# Designing a minibinder against a Chlamydiia phage protein

The target is a phage protein from Chlamydiia, possibly a single domain of it: MENKFTWGDPVVIAKNAPLNFHPGEFASVCGFYKISSEEGAKEFQCKLGDWVYTVEFSDRSDIQIAELYLEKYDAK

The starting design is an 89-residue minibinder: GVVIKSIDMYDTGGAMIVAVRLDNGDEIKVYARHRPGNRLEIHLYSKRLNEARLAIAPLKSFEEEKVLEIVEEELEEFVKELEEIEALQ

Backbone model:
């Protein structure tokens, strides 16, 4: 399955994301990889083959989060 | 050849972003983050092929020269992989 986001994309963490993934916060994509283990799927609350993204916040901290918890930030 | 276009290093959290240009015109982005357990987590991204990889290497202290050495090694391996991918197109 093709990744929805790529390097440099502005994103926002979905409001329904688990609290440890910082719901509602804005970030920038700075990496991504596909989940290939059951342990990874459990860690990120996603499924094998799903994409996980490293996203950086304005304070330069980052998290890894599954694609299903990300929304594209569309500043119109 | 590999030409480093820019290096941006952050004190907070121990991160380095490296922009690279290859002879074939590709742009490679590298995001290296120092993690607990003396590890460097390195994301590499090829804009031309839209290929991304994650590499992990041991790193005790987050020093620019040491991080760049590791990044350059991982970049070399990534470029080899990209060449293999392109040959299979």
């Amino acid at each position: 399955m093709e990744n929805k986001f790529t390097w440099g994309d502005p994103v926002v963490i979905a409001k329904n994301a688990p609290l440890n993934f910082h719901p509602g916060e804005f970030a920038s994509v700075c990496g991504f990889y596909k989940i290939s283990s059951e342990e990874g799927a459990k860690e990120f609350q996603c499924k094998l083959g799903d994409w996980v993204y490293t996203v950086e916040f304005s304070d330069r901290s980052d998290i890894q989060i599954a694609e299903l918890y990300l929304e594209k930030y569309d500043a119109k | 050849g590999v030409v480093i276009k820019s290096i941006d290093m952050y004190d907070t959290g121990g991160a380095m972003i490296v922009a690279v240009r290859l002879d074939n015109g590709d742009e490679i982005k590298v995001y290296a983050r120092h993690r607990p357990g003396n590890r460097l987590e390195i994301h590499l991204y090829s804009k031309r092929l839209n290929e991304a990889r994650l590499a992990i290497a041991p790193l005790k202290s987050f020093e620019e020269e040491k991080v760049l050495e590791i990044v350059e090694e991982e970049l070399e391996e990534f470029v080899k992989e990209l060449e293999e991918i392109e040959a299979l197109q």

The site lies mostly on the target's strands. W7, from a loop, joins F32 and Y33 to offer aromatic surface, with C30 and G31 alongside. E56, R60 and D62 supply charge, and T6, T54 and Q64 offer hydrogen bonds.

All structures and binding effects here are model predictions, so experiments might show something different. Each mutant is compared with the template, the best design up to that point.

## 1. Positions 10, 35 and 54

The mutations are Y to F at position 10, R to Q at 35 and L to Y at 54, and the mutant is predicted to bind far worse. In the template, Y10 on strand 1 hydrogen-bonds to target R60, R35 on strand 3 pairs with target D62, and L54 on strand 5 rests against target Y33. The mutant gives up a hydroxyl and a charge while adding bulk. It has no reliable pose, and the blame cannot be divided.

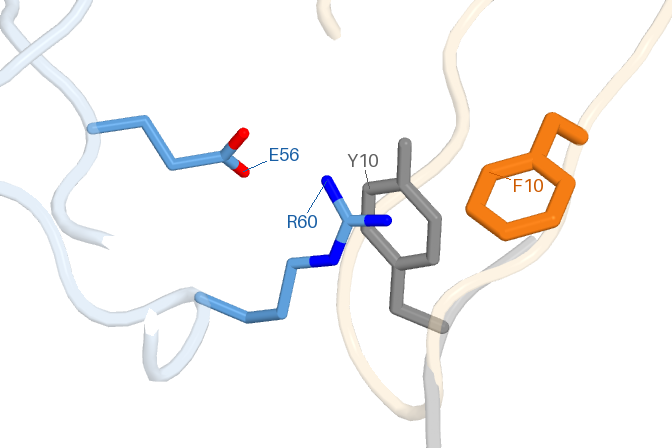
Y to F at position 10, overlaid on the template's pose near target E56 and R60, with the old side chain gray, the new orange and target residues blue. These views use one predicted model apiece and draw its polar contacts as dashes; the text goes by what most predictions agree on, which may be fewer bonds.

## 2. Position 33

With R to E at position 33, predicted affinity is much lower. From strand 3, the arginine hydrogen-bonds to the backbone of target R60 and forms a salt bridge with target D62 as it lies against it. The model cannot place the mutant with confidence, plausibly because glutamate cannot donate that bond and would repel D62.

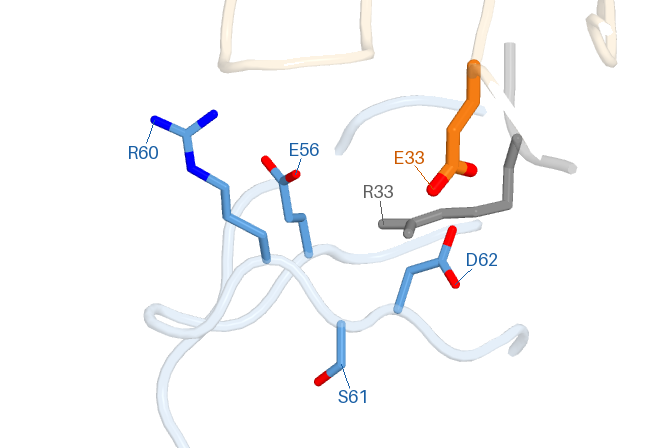
R to E at position 33, with target E56, R60, S61 and D62.

## 3. Position 54

L to A at position 54 makes binding far less likely, by the model. No dependable pose emerges. A methyl group is probably too short to replace leucine's hydrophobic contact with target Y33.

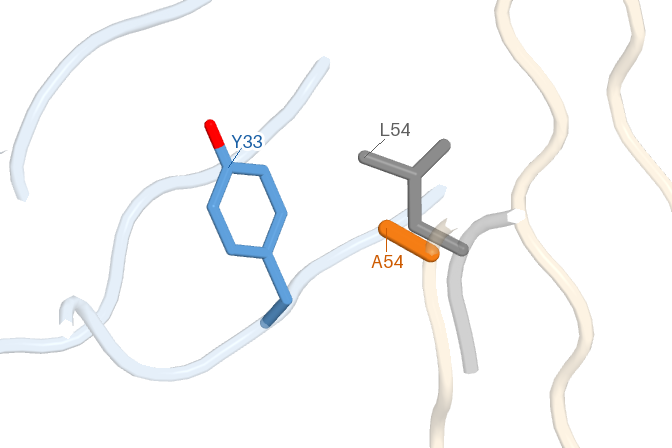
L to A at position 54, beside target Y33.

## 4. Positions 33, 41 and 52

This mutant combines R to M at position 33, E to L at 41 and A to S at 52, and is predicted to bind worse. Nonpolar side chains replace both the salt-bridging R33 and strand 4's E41, which hydrogen-bonds to target Q64. On strand 5, a hydroxyl arrives where A52 meets target F32. Any of these could be a mismatch, and the uncertain pose does not separate them.

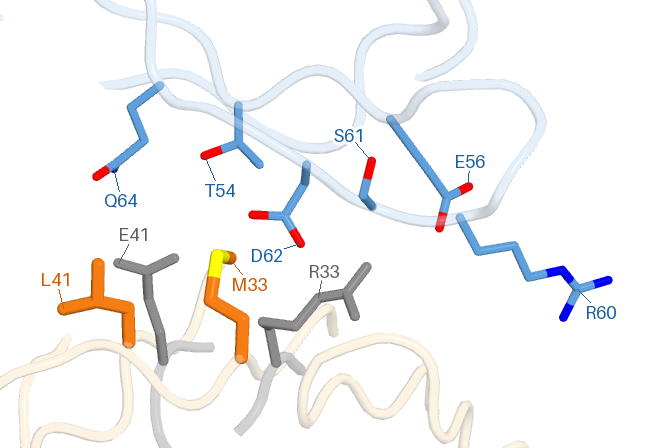
R to M at position 33 and E to L at 41, with target T54, E56, R60, D62 and Q64.

## 5. Position 33

Predicted affinity falls sharply with R to H at position 33. The binding geometry is left unresolved. Histidine is shorter and mostly neutral, so it probably cannot engage both target D62 and the R60 backbone as arginine does.

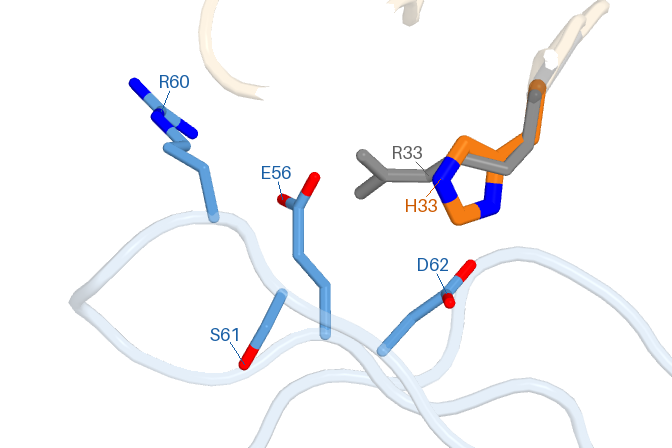
R to H at position 33, overlaid on the template's pose near target E56, R60, S61 and D62.

## 6. Position 41

E to D at position 41 is predicted to bind better, and becomes the template. The shorter acid gives up its hydrogen bond and only grazes target Q64, while nearby binder H43 gains a bond to the backbone of target F32. Shortening the side chain may let strand 4 settle more favorably.

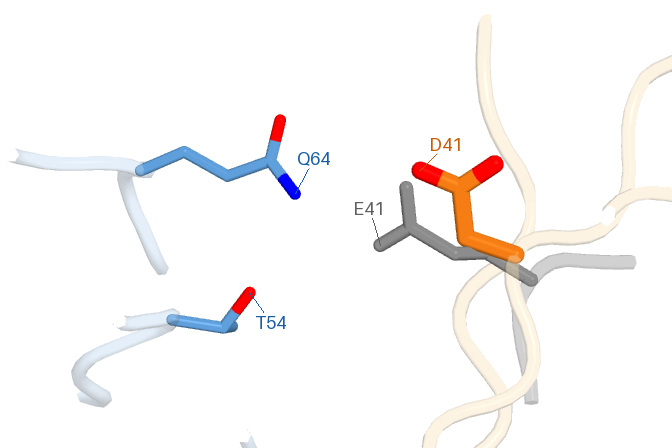
E to D at position 41, with target T54 and Q64.

## 7. Position 31

Y to R at position 31 raises predicted affinity and is carried forward. On strand 3, tyrosine lies against target W7, C30 and T54 and hydrogen-bonds to D62. Arginine keeps the W7 and C30 contacts and forms salt bridges with target E56 and D62, so its long stem and charged tip appear to suit this mixed surface. Binder R33 loses a salt bridge to E56, while binder H43 now touches W7.

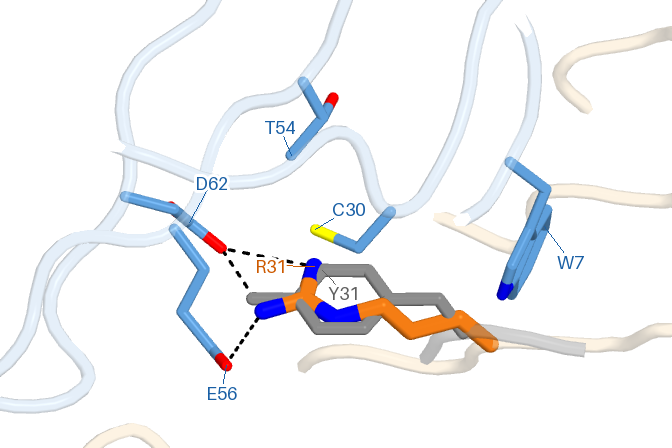
Y to R at position 31, among target W7, C30, T54, E56 and D62.

## 8. Position 29

After K to D at position 29, the design is much less likely to bind, by the model. Either side chain touches target W7 from strand 3, but the pose shifts. Binder R31 loses target C30, E56 and D62, while binder R33 picks up C30 and E56, and binder R35 bonds to the target's R60 backbone. The cost seems to come from this rearrangement.

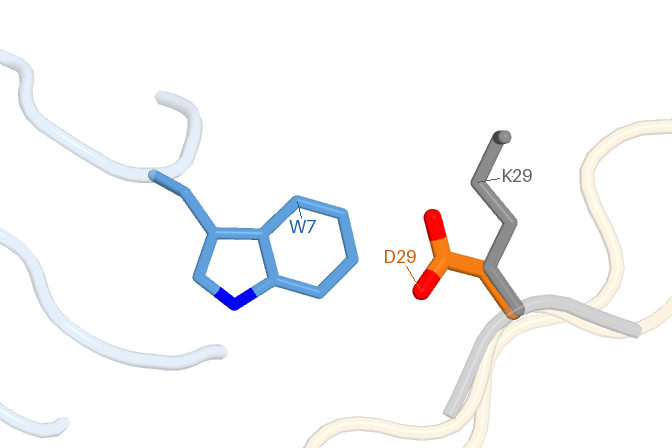
K to D at position 29 beside target W7, with the old binder laid onto the new pose.

## 9. Position 54

L to F at position 54 lowers predicted affinity. The ring still meets target Y33, but binder H43 loses its own contact with that residue. The larger, stiffer side chain may interfere with its neighbor's fit.

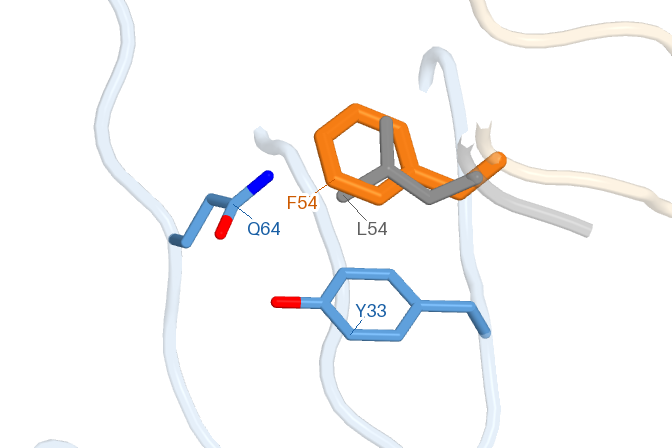
L to F at position 54, with target Y33 and Q64.

## 10. Position 54

The mutant with L to V at position 54 is predicted to bind far worse. The model finds no convincing arrangement. Valine is hydrophobic but short, like alanine, which suggests that reaching target Y33 takes leucine's length.

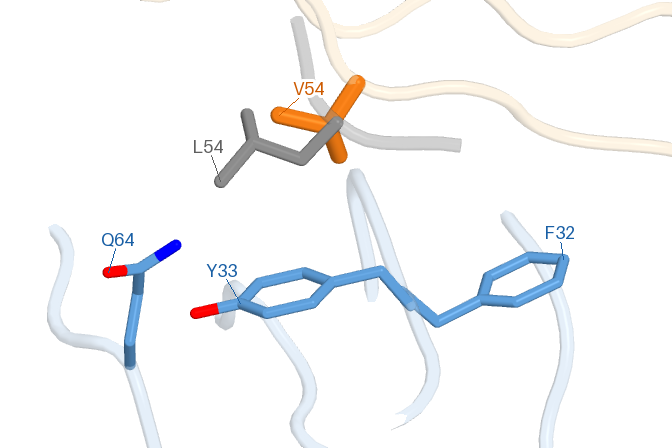
L to V at position 54, near target F32, Y33 and Q64.

## 11. Positions 29, 30 and 31

Together, K to Q at position 29, V to M at 30 and R to K at 31 give much lower predicted affinity. Along strand 3, Q29 scarcely reaches target W7, and residue 30 remains marginal. K31 keeps W7 but lacks arginine's C30 contact and salt bridges. The pose moves, costing binder R33 its bond to the target's R60 backbone. New bonds from binder N50 to target M1 and K34 apparently do not compensate, and no mutation can be singled out.

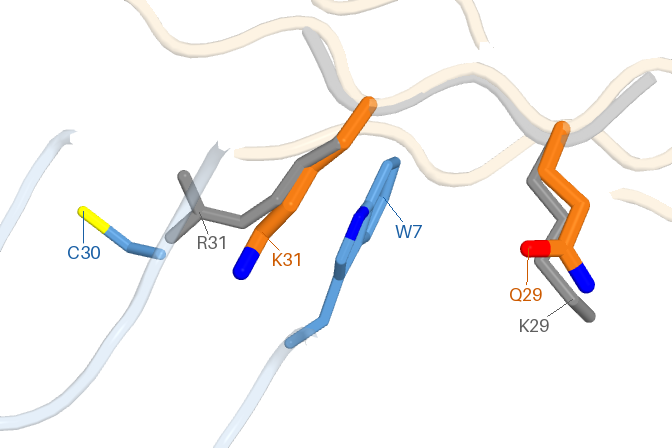
R to K at position 31 and K to Q at 29 near target W7 and C30, with the old binder laid onto the new pose.

## 12. Positions 33, 53 and 54

R to A at position 33, R to K at 53 and L to F at 54 leave a mutant predicted to bind far worse. A33 makes no lasting contact with the target, and K53 on strand 5 loses arginine's faint touch on target F32 and Y33. F54 still meets Y33. Since F54 alone costs less, losing R33 is a likely further cause, though it is not isolated here.

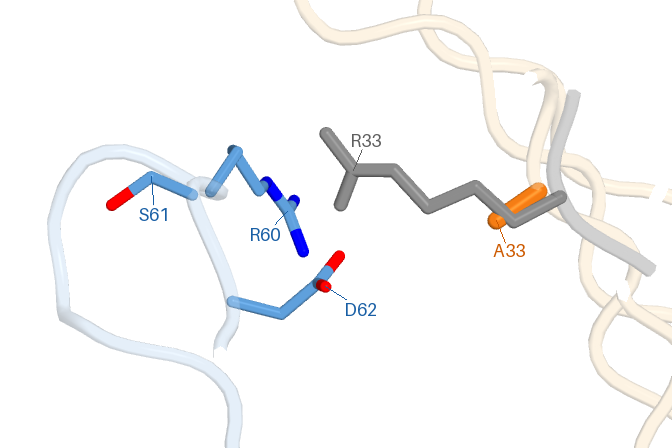
R to A at position 33, with target R60, S61 and D62.

## 13. Position 33

By the model, R to Q at position 33 makes binding much less likely. Glutamine hydrogen-bonds to target D62 but loses the salt bridge and the bond to the R60 backbone. Binder R31 also loses its pairing with D62, although binder T12 gains a bond to R60. A neutral donor seems a poor substitute for arginine.

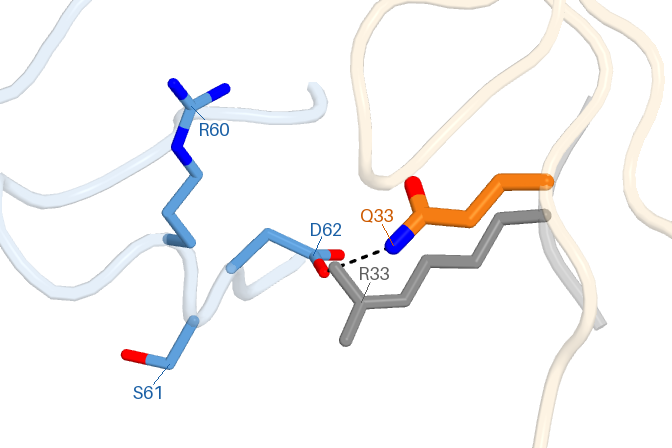
R to Q at position 33, facing target R60, S61 and D62.

## 14. Position 31

R to E at position 31 brings a large drop in predicted affinity. No trustworthy pose remains. The mutation puts an acid where arginine pairs with target E56 and D62, so repulsion is the natural reading.

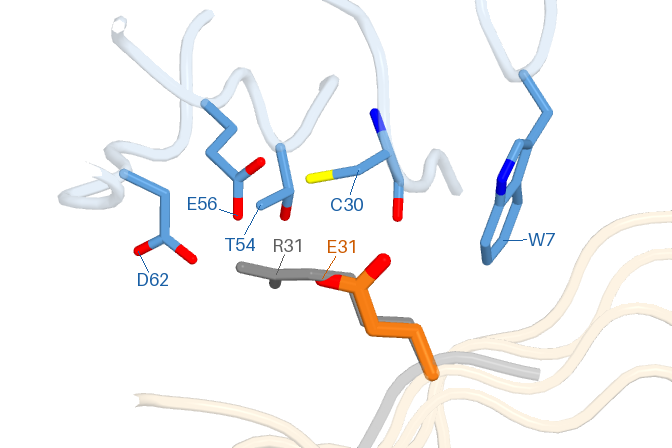
R to E at position 31, overlaid on the template's pose among target W7, C30, T54, E56 and D62.

## 15. Positions 16, 31 and 43

With M to K at position 16, R to Y at 31 and H to N at 43, the mutant is predicted to bind better and becomes the template. On strand 2, where methionine makes no persistent contact, K16 pairs with target E56, despite lying near the like charge of target R60. Y31 covers target W7, C30 and T54 and hydrogen-bonds to D62. N43 keeps target G31 and the bond to T54, but gives up histidine's aromatic neighbors and backbone bond.

Lysine may take over the pairing with E56, freeing position 31 for a ring, but the gain belongs to the combination.

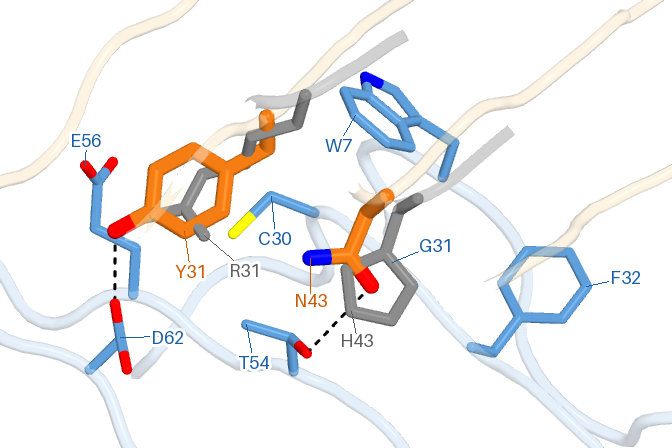
H to N at position 43 and R to Y at 31, with target W7, C30, G31, F32, T54, E56 and D62.

## 16. Positions 35, 43 and 50

Predicted affinity is far lower with R to K at position 35, N to T at 43 and N to R at 50. In the template, R35 pairs with target D62, N43 bonds to target T54, and N50 on strand 5 just brushes target N3 and T6. Altered reach could upset either polar interaction, but the mutant's placement is too uncertain to tell.

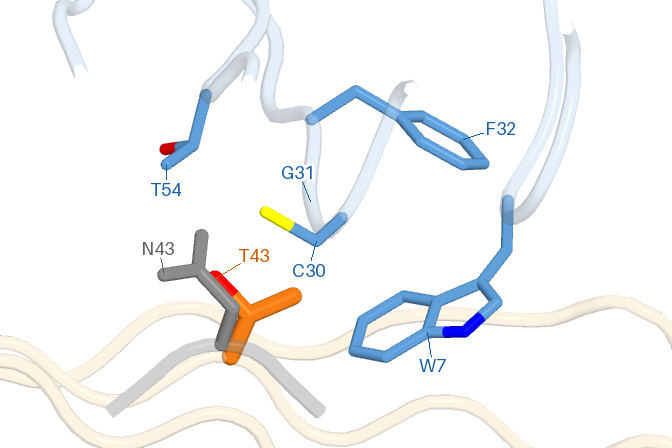
N to T at position 43, overlaid on the template's pose near target W7, C30, G31, F32 and T54.

## 17. Position 29

K to D at position 29, on the current template, leaves predicted affinity about the same and is not kept. Aspartate still touches target W7, while binder Y10 loses its hydrogen bond to target R60. The earlier penalty may have depended on having arginine at 31, though the templates also differ at 16 and 43.

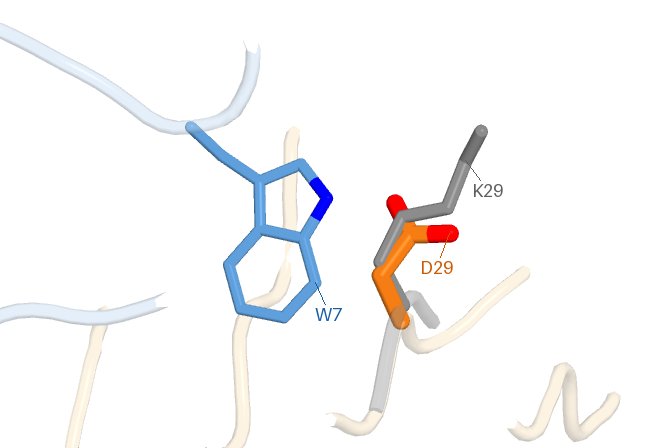
K to D at position 29, beside target W7.

## What this target wants

The best design is mutant 15: GVVIKSIDMYDTGGAKIVAVRLDNGDEIKVYARHRPGNRLDINLYSKRLNEARLAIAPLKSFEEEKVLEIVEEELEEFVKELEEIEALQ

It differs from the start by M to K at position 16, E to D at 41 and H to N at 43. It is predicted to bind far better, with a confidently modelled interface.

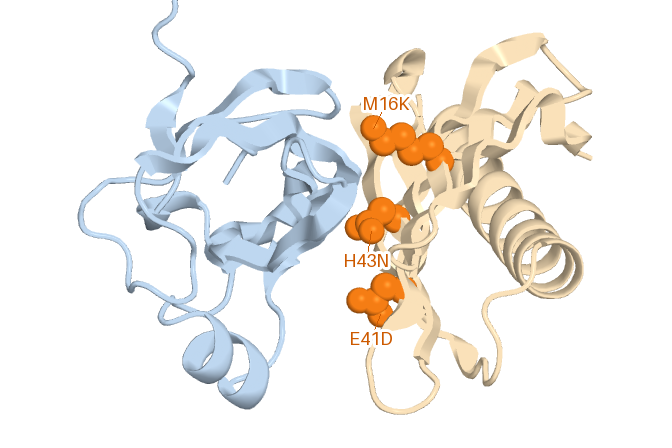
The final complex, with the target pale blue, the binder pale orange and side chains that differ from the start as orange spheres.

The predictions favor positive charge facing the target's E56 and D62. Binder R33 is the clearest case, pairing with D62 while bonding to the R60 backbone, and every replacement tried fares worse. Binder K16 and R35 add salt bridges, though neither is tested alone. Position 31 suits tyrosine or arginine, both able to lie against target W7 and donate a hydrogen bond to D62.

At target Y33, the model prefers leucine at binder position 54 over smaller or aromatic side chains. On strand 4, it favors the shorter acid at 41, and accepts histidine or asparagine at 43, each bonding to target T54. Binder Y10 and T12 at target R60, Y45 at T6, W7 and F32, and A52 at F32 complete the interface, with their individual worth unmeasured.

The predictions argue against acids at binder positions 31 and 33, against giving up R33, and against resizing L54. An acid at 29 is tolerated in one template and costly in another, so it needs judging alongside the rest of the interface.